# Antibody Fv variants against ABC-three component system middle component 6

The target is ABC-three component system middle component 6 from Actinomycetes, possibly a single domain of it.

Target sequence: MRLMLLPTEEIDADQALLSVGATLISLLEAPATVSDLWERFRQHTRRTGCHARVTFDWFALALSMLFTLQVVRWNDDQELERCHAPA

Starting Fv (heavy-chain residues marked HC, light-chain residues LC, each chain numbered sequentially): VH: QVQLVQSGAEVKKPGASVKVSCKASGYTPKYYIMNWVRQATGQGLEWMGGMLNDKITVGYAQKFQGRVTMTTNTAISTAYMELSSLRSEDTAVYYCVRKPLYDDEDEDKVPMPPWGQGTLVTVSS VL: QSVLTQPPSASGTPGQRVTISCSGSSSNIGSAYDSWYQQLPGTAPKLLIYSENLRTSGVPDRFSGSKSGTSASLAIGGLQSEDEADYYCAALYVIPKPEIVFGGGTRLTVL

Modelled complex:
Amino acid sequence: MRLMLLPTEEIDADQALLSVGATLISLLEAPATVSDLWERFRQHTRRTGCHARVTFDWFALALSMLFTLQVVRWNDDQELERCHAPA
Amino acid sequence: QVQLVQSGAEVKKPGASVKVSCKASGYTPKYYIMNWVRQATGQGLEWMGGMLNDKITVGYAQKFQGRVTMTTNTAISTAYMELSSLRSEDTAVYYCVRKPLYDDEDEDKVPMPPWGQGTLVTVSS
Amino acid sequence: QSVLTQPPSASGTPGQRVTISCSGSSSNIGSAYDSWYQQLPGTAPKLLIYSENLRTSGVPDRFSGSKSGTSASLAIGGLQSEDEADYYCAALYVIPKPEIVFGGGTRLTVL
């Protein structure tokens, strides 16, 4: 069985960032600090093998991308949360 | 061996711009961030910004936002950092450093990221 | 400007263990990627420790990093004369964009 290792495949850096970002969004079902989200991400990669070799640099870049796209924000408790579509 | 060779020392007047080059040779990782870091004489290190894989600006430090631009000419494996509206406090040695975003599953430790030799920029009237 | 505080100097004799501290605040939210750099006189810096406690390839295991809360430490065991250098801690902020912040540096003297 071959583990999916980012960036072990021939994908563009843009696509690699989007892939990590999608995973981070899925891990923000509950709000988290940056450190909490990083730990959730590491546990996720150990469990699934997906993004197994992703360094903190990749995590930081992807999280910043999510902020720029306004998919993630700070809440009142200084934790990261997913942005919801306005009602 | 991987080497980062920077352009030579420059002397500039306040208000001018400087563009420092950093040419890479040897192995190029599949993914990397080219970072720029400066150090004034007798002082500490300051990160200026970085670019992912020669096309995605990952960010500029807030202190330099609006004055710094990072570009690349991939045909000659050369990264550039341009700093405009120079002031005397911009006198420093400017380094490029390429941090591989390695995903090599056979290695437990990150290899030493290569640094350029540094470029002295002197801003004086 | 650094939000990471280091003592400006440290010293030890050969064979001793020396610890260099780095104090941050809660605003250093990228603390999972604390790193340490060594700068020998007249040279470019080099990365010693990344991700709090992992050594870069080729760095002797007498160099070690640790972290507790918003504080990090670099320990150098079996101090040698070639360890005389400037040492910088660094942290990665991630929001709203990545920014690396260095500490002010510690000049280590080997007596």

Every structure and binding effect described here is a computational prediction, not a measurement.

## 1. LC I29L/S31D/P96F

In CDR-L1, LC Ile29 rests against target Trp74 and LC Ser31 grazes target Ser35; in CDR-L3, LC Pro96 brushes target Ser64 and Phe67. Introducing these changes lowers predicted affinity, so the starting design remains the incumbent.

LC Asp31 reaches target Val34, but neither other replacement holds a contact. The pose shifts, and CDR-L3 loses packing against target Ala60, Leu63 and Phe67, a likely cost.

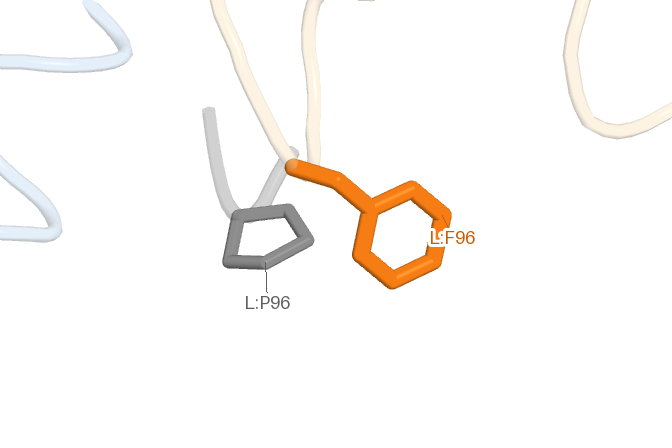
LC P96F, with no target residue near enough to draw; close-ups show old side chains gray, new ones orange and target residues blue. Throughout, dashed lines are the polar contacts of just the one model drawn; a bond that most other predictions lack is treated as absent in the text.

## 2. HC L52W with LC G30M/P98Q

HC Leu52 (CDR-H2) lies against target Ala13 and Leu17, LC Gly30 skims target Phe56, and LC Pro98 meets target Ser64. The variant's predicted grip loosens.

No reliable complex emerges. Tryptophan may crowd the leucine's site, or replacing glycine and proline may reshape the LC loops.

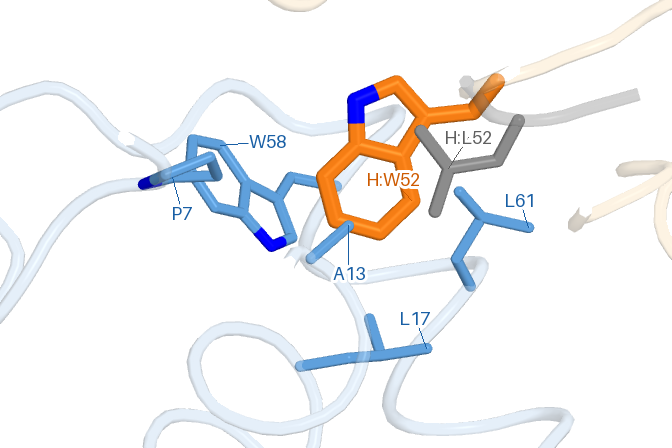
HC L52W with target Pro7, Ala13, Leu17, Trp58 and Leu61.

## 3. HC L101Y/D104N with LC P96R

In CDR-H3, HC Leu101 sits against target Asp57 and Trp58, while HC Asp104 has no stable partner. LC Pro96 lightly touches target Ser64 and Phe67. Predicted binding moves sharply downward.

The complex cannot be modelled confidently, so contacts offer no explanation.

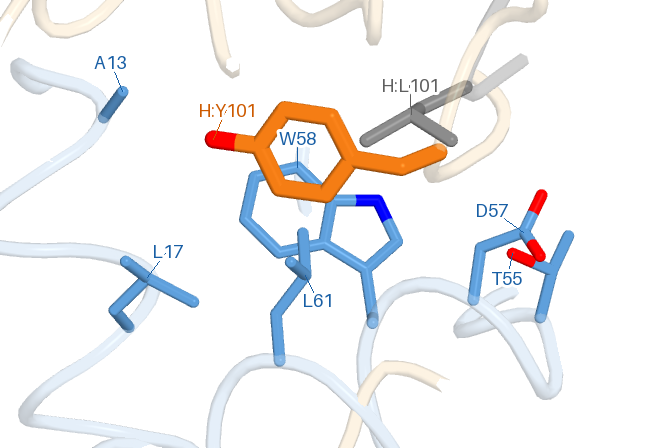
HC L101Y, overlaid on the incumbent's pose, near target Thr55, Asp57, Trp58 and Leu61.

## 4. HC I56S/Y102E with LC I95G

HC Ile56 (CDR-H2) contacts target Ala13 and Asp14, and HC Tyr102 (CDR-H3) grazes target Pro7, Arg53 and Thr55. LC Ile95 (CDR-L3) lies against target Leu63, Phe67 and Trp74. The computed binding call is a large gain, and this variant becomes the incumbent.

The pose shifts. HC Glu102 forms a salt bridge with target Arg53 and leans on Trp58, while the LC Gly95 backbone hydrogen-bonds to target Ser64. HC Ser56 has no steady contact, but its neighbors HC Lys55 and Thr57 engage target Asp14. Charge pairing and a closer backbone approach plausibly outweigh the lost hydrophobic contacts, although no change is tested alone.

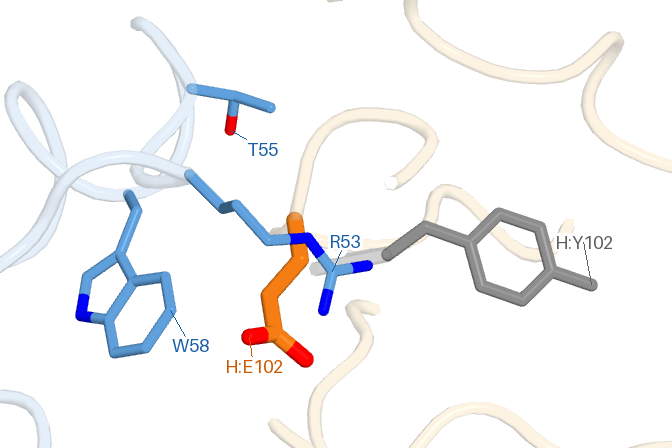
HC Y102E with target Arg53, Thr55 and Trp58.

## 5. LC Y33A/L92I

LC Tyr33 (CDR-L1) and LC Leu92 (CDR-L3) both contact target Phe56, and the leucine also reaches Ala60. In the modelled complex the pair enhances affinity, and the variant becomes the incumbent.

LC Ala33 has no steady contact, while LC Ile92 spans target Phe56, Asp57 and Ala60. LC Ile29 regains target Trp74, and LC Asp34 meets target Phe56, albeit near the like-charged Asp57. Removing the ring and moving the leucine's branch point may together let the light chain settle better.

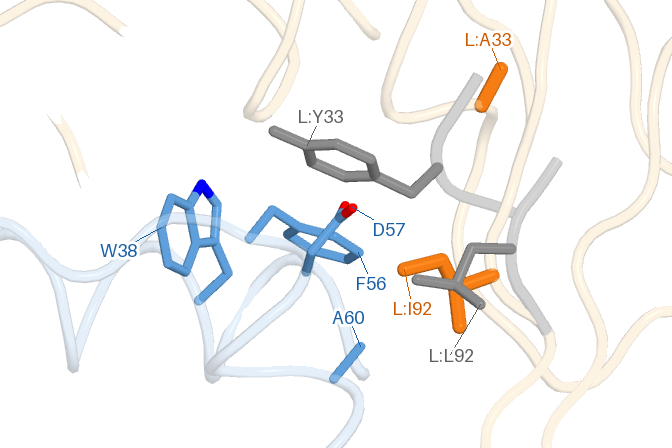
LC Y33A/L92I with target Trp38, Phe56, Asp57 and Ala60.

## 6. HC L52S with LC G30E/I92H

HC Leu52 covers target Ala13 and Leu17, LC Gly30 brushes target Val34, and LC Ile92 contacts target Phe56, Asp57 and Ala60. Introducing these changes greatly decreases predicted affinity.

No dependable pose results. Making two hydrophobic contact residues polar is a plausible cause.

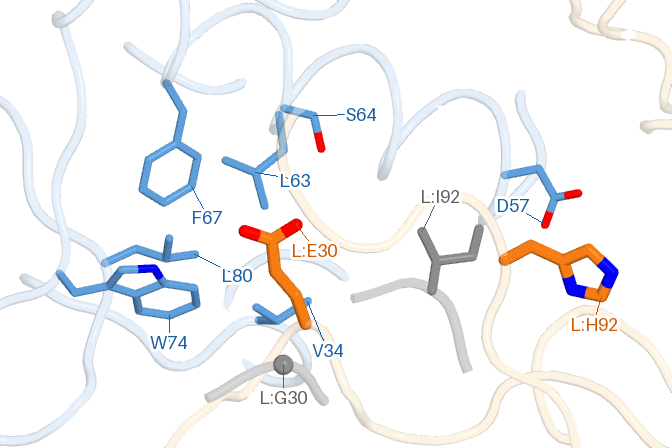
LC G30E/I92H, overlaid on the incumbent's pose, with target Val34, Asp57, Leu63 and Trp74.

## 7. HC Y31W/L101E/V110P

HC Tyr31 (CDR-H1) hydrogen-bonds to the target Ile11 backbone and nestles among Ile11, Ala13, Ala16 and Trp58. HC Leu101 contacts target Asp57 and Trp58, its backbone bonding to Thr55, which HC Val110 grazes. The modelled grip loosens greatly.

HC Trp31 keeps much of the packing but lacks the hydroxyl and its hydrogen bond. HC Glu101 loses the Thr55 bonds and brings negative charge beside target Asp57, probably a repulsive pairing. HC Pro110 holds no contact.

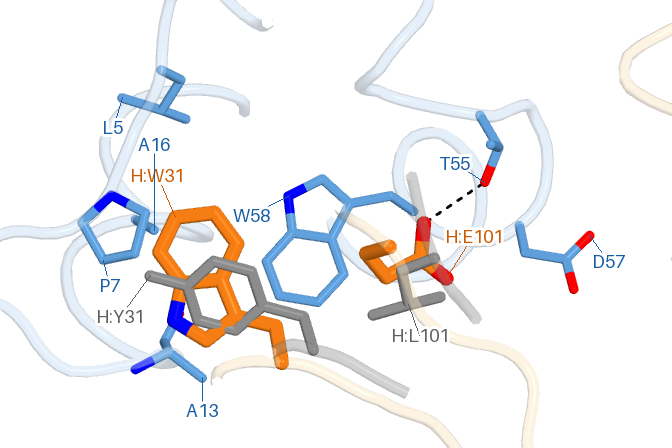
HC Y31W/L101E with target Leu5, Ala13, Ala16, Asp57 and Trp58.

## 8. HC L101A with LC S26T/N53F

HC Leu101 engages target Thr55, Asp57 and Trp58. LC Ser26 (CDR-L1) and LC Asn53 (CDR-L2) skim target Gln78 and Arg42, respectively. The direction of predicted binding is downward.

HC Ala101 keeps the backbone bonds and Trp58 but not Asp57, and HC Glu102 loses its salt bridge. LC Phe53 meets target Arg42; LC Thr26 has no steady partner. The leucine may help position the neighboring loop residues.

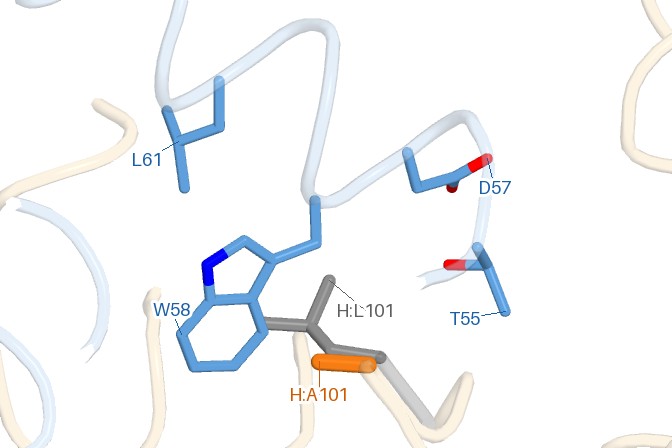
HC L101A with target Thr55, Asp57, Trp58 and Leu61.

## 9. HC D103Y with LC S26T/G95A

HC Asp103 (CDR-H3) contacts target Arg53 and bonds to it through the backbone. LC Ser26 grazes target Gln78, and LC Gly95 hydrogen-bonds to target Ser64. The predicted binding call is a loss.

HC Tyr103 keeps the backbone bonds and adds target Val54 and Thr55, but removes a negative charge near the arginine. LC Ala95 loses the Ser64 bond, suggesting little room for a side chain. LC Thr26 again holds no contact.

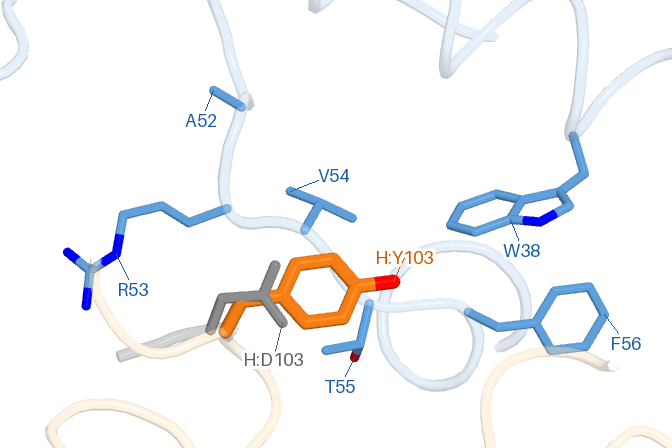
HC D103Y with target Arg53, Val54 and Thr55.

## 10. HC L101I with LC I29T/P98K

HC Leu101 adjoins target Thr55, Asp57 and Trp58, LC Ile29 rests against target Trp74, and LC Pro98 meets target Ser64. In the prediction, this combination is strongly affinity-reducing.

The pose is unresolved. Branching next to the HC 101 backbone could disturb its hydrogen bonds, but either LC change might be responsible.

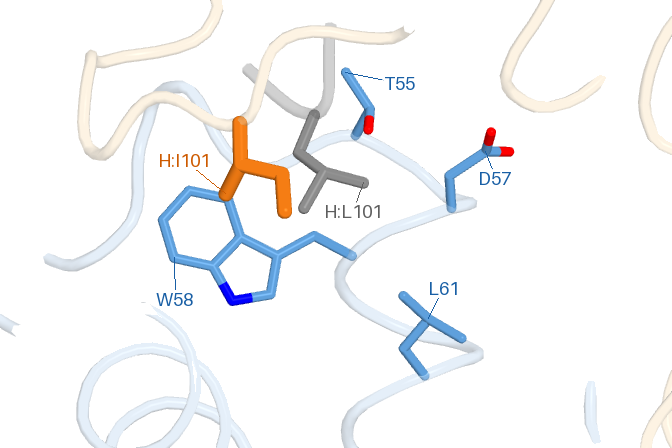
HC L101I, overlaid on the incumbent's pose, with target Thr55, Asp57, Trp58 and Leu61.

## 11. LC S26D/Y50D/I92P

LC Ser26 brushes target Gln78, framework residue LC Tyr50 lies against target Thr55, and LC Ile92 spans target Phe56, Asp57 and Ala60. Introducing these changes decreases computed affinity.

LC Asp26 has no steady contact, LC Asp50 only skims Thr55, and LC Pro92 loses Asp57. The salt bridge to target Arg53 passes from HC Glu102 to HC Asp103. Thinner light-chain packing probably contributes.

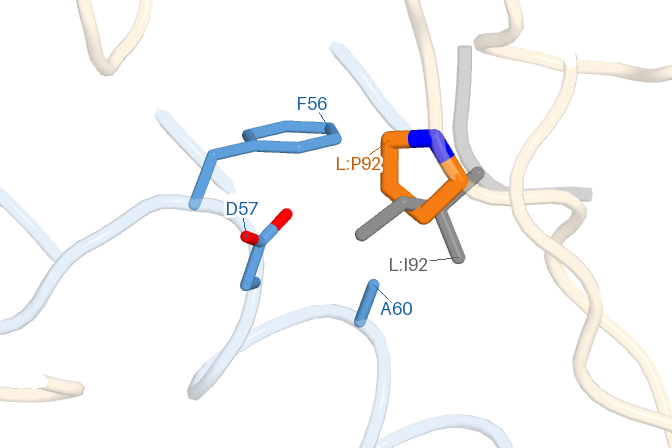
LC I92P with target Phe56, Asp57 and Ala60.

## 12. HC K99F with LC N53W

HC Lys99 (CDR-H3) forms a salt bridge with target Asp57, and LC Asn53 grazes target Arg42. The predicted grip loosens considerably.

HC Phe99 scarcely reaches Asp57. LC Trp53 lies against Arg42, but LC Glu52 leaves target Trp38. Depriving the aspartate of its positive partner is the likeliest cost.

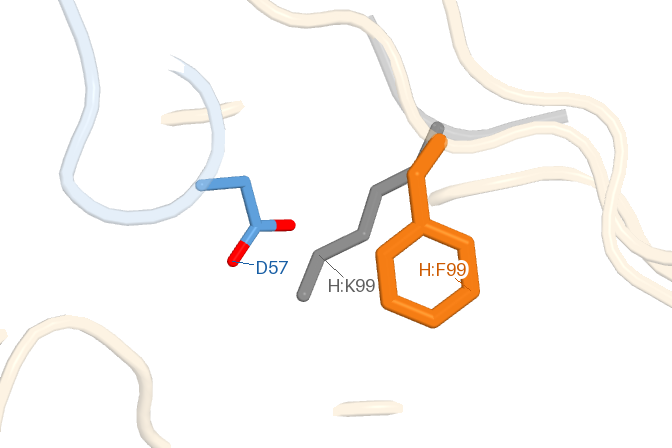
HC K99F with target Asp57.

## 13. HC I33K/K55N/L101T

HC Ile33 (CDR-H1) contacts target Leu61. HC Lys55 salt-bridges target Asp12 and touches Asp14, and HC Leu101 engages target Thr55, Asp57 and Trp58. Predicted binding falls steeply.

No trustworthy pose is obtained. Placing a charge beside the target leucine, removing a salt bridge and shortening HC 101 could each contribute.

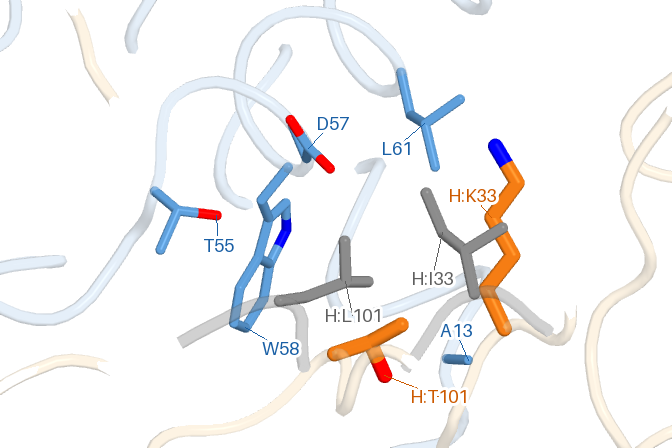
HC I33K/L101T, overlaid on the incumbent's pose, with target Thr55, Asp57, Trp58 and Leu61.

## 14. HC I33H/D103Q/E105D

HC Ile33 rests against target Leu61, while HC Asp103 and Glu105 both contact target Arg53. The computed binding call is a large loss.

HC His33 and Gln103 retain their predecessors' contacts, and HC Asp105 gains a salt bridge to Arg53, so the contacts do not explain the result. Histidine may simply suit a leucine partner less well.

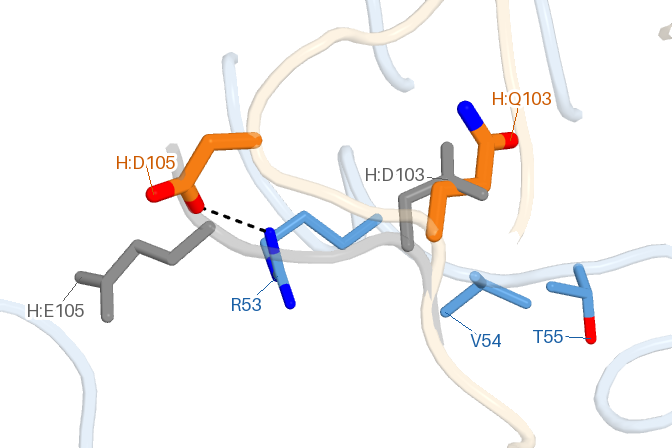
HC D103Q/E105D with target Arg53, Val54 and Thr55.

## 15. HC V58I/L101F with LC Y50R

HC Val58 (CDR-H2) contacts target Leu61, HC Leu101 adjoins target Thr55, Asp57 and Trp58, and LC Tyr50 also meets Thr55. In the modelled complex, these changes strongly reduce affinity.

HC Ile58 retains Leu61. HC Phe101 keeps its backbone bonds but trades Asp57 for Leu61, and LC Arg50 has no stable partner. HC Glu102 and Glu105 also lose packing, suggesting that the ring unsettles CDR-H3.

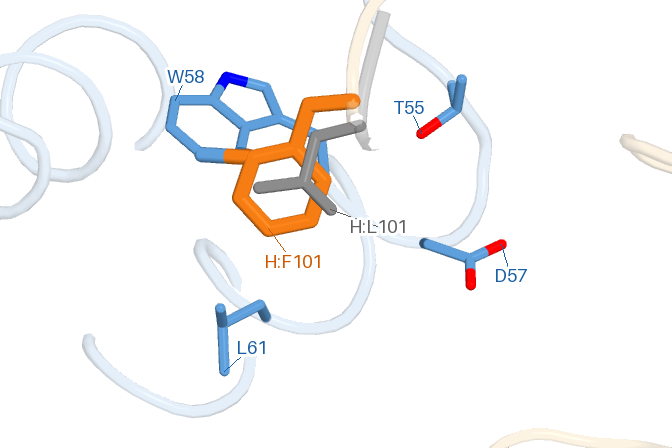
HC L101F with target Thr55, Asp57, Trp58 and Leu61.

## 16. LC S51R/G95Q

LC Ser51 (CDR-L2) touches target Trp38 and hydrogen-bonds to the Phe56 backbone; LC Gly95 bonds to target Ser64. Introducing the pair greatly decreases predicted affinity.

Both hydrogen bonds disappear, although LC Val94 now bonds to Ser64. LC Arg51 lies against target Trp38 and Phe56, and LC Gln95 reaches target Phe67 and Trp74. The larger side chains seem to displace the light chain, since LC Ile29 and Tyr50 lose their contacts.

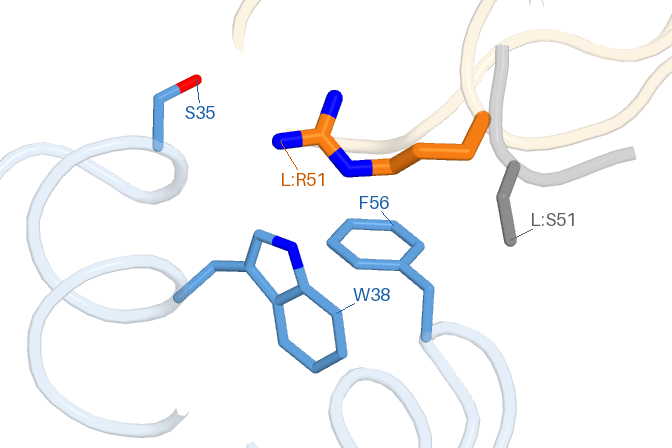
LC S51R with target Ser35, Trp38 and Phe56, the incumbent overlaid on the variant's pose.

## 17. HC K55Y with LC D34E/I92L

HC Lys55 engages target Asp12 and Asp14. LC Asp34 contacts target Phe56 near Asp57, and LC Ile92 touches both, plus Ala60. The computed grip loosens.

HC Tyr55 only grazes Asp12, LC Glu34 preserves the like-charge pairing, and LC Leu92 loses Phe56. The missing salt bridge and reduced packing are both plausible causes.

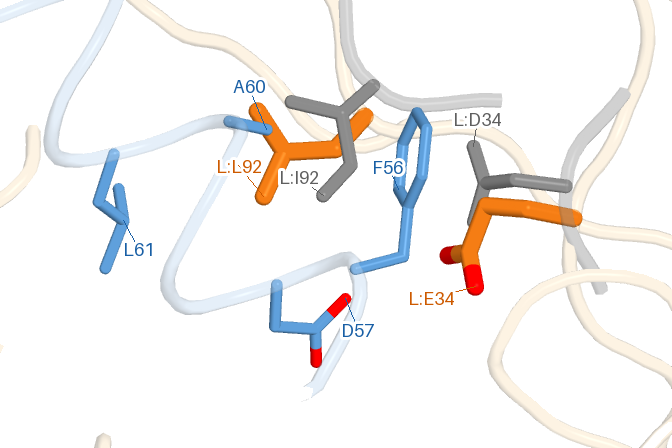
LC D34E/I92L with target Phe56, Asp57, Ala60 and Leu61.

## 18. HC Y31D/K99S

HC Tyr31 bonds to target Ile11 and also contacts Ala13, Ala16 and Trp58, while HC Lys99 pairs with target Asp57. Predicted binding moves far downward.

HC Asp31 retains only Trp58, and HC Ser99 offers a hydrogen bond in place of the salt bridge. The links from HC Lys55 to target Asp12 and from HC Leu101 to target Thr55 also break, suggesting that the replaced residues help seat the heavy chain.

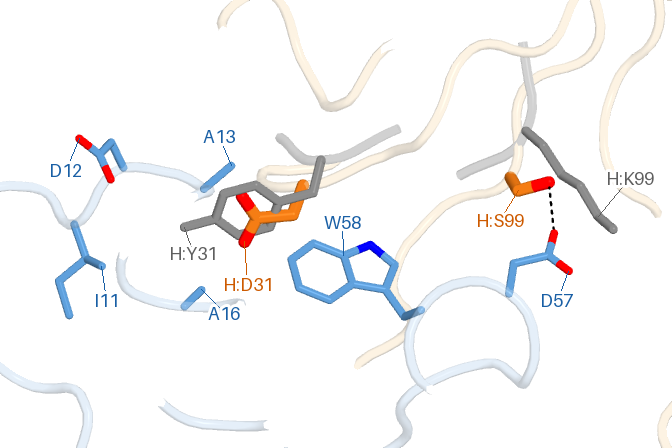
HC Y31D/K99S with target Ile11, Ala13, Ala16, Asp57 and Trp58.

## Final design and target preferences

The best design is variant 5, carrying HC I56S/Y102E and LC Y33A/L92I/I95G. It has a confidently modelled interface and is predicted to bind far better than the starting design.

Final sequence: VH: QVQLVQSGAEVKKPGASVKVSCKASGYTPKYYIMNWVRQATGQGLEWMGGMLNDKSTVGYAQKFQGRVTMTTNTAISTAYMELSSLRSEDTAVYYCVRKPLEDDEDEDKVPMPPWGQGTLVTVSS VL: QSVLTQPPSASGTPGQRVTISCSGSSSNIGSAADSWYQQLPGTAPKLLIYSENLRTSGVPDRFSGSKSGTSASLAIGGLQSEDEADYYCAAIYVGPKPEIVFGGGTRLTVL

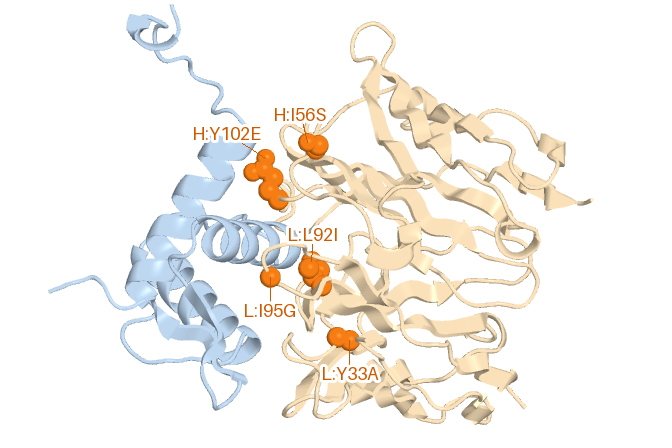
The final complex, with the target pale blue, the binder pale orange and changed side chains as orange spheres.

Because changes always come in groups, single-position preferences are inferences. The predictions favor complementary charges: HC Lys99 for target Asp57, HC Lys55 for target Asp12, and HC Glu102, beside HC Asp103, for target Arg53. They also favor HC Tyr31, whose hydroxyl can reach the target Ile11 backbone, and HC Leu101 against target Thr55, Asp57 and Trp58. Every variant replacing that leucine fares worse.

Elsewhere, the predictions favor aliphatic side chains on the target's helices: HC Leu52 at Ala13 and Leu17, HC Ile33 and Val58 at Leu61, and LC Ile92 at Phe56 and Ala60. LC Ile29 and Tyr50 add packing against target Trp74 and Thr55. Small residues appear to suit HC 56 and LC 33, 51 and 95, the last two hydrogen-bonding to target Phe56 and Ser64.

The predictions disfavor removing the paired lysines, putting an acid at HC 101, making hydrophobic contact residues polar, and enlarging LC 51 or 95. Aromatics at LC 53 reach target Arg42, but neither variant carrying one improves predicted binding.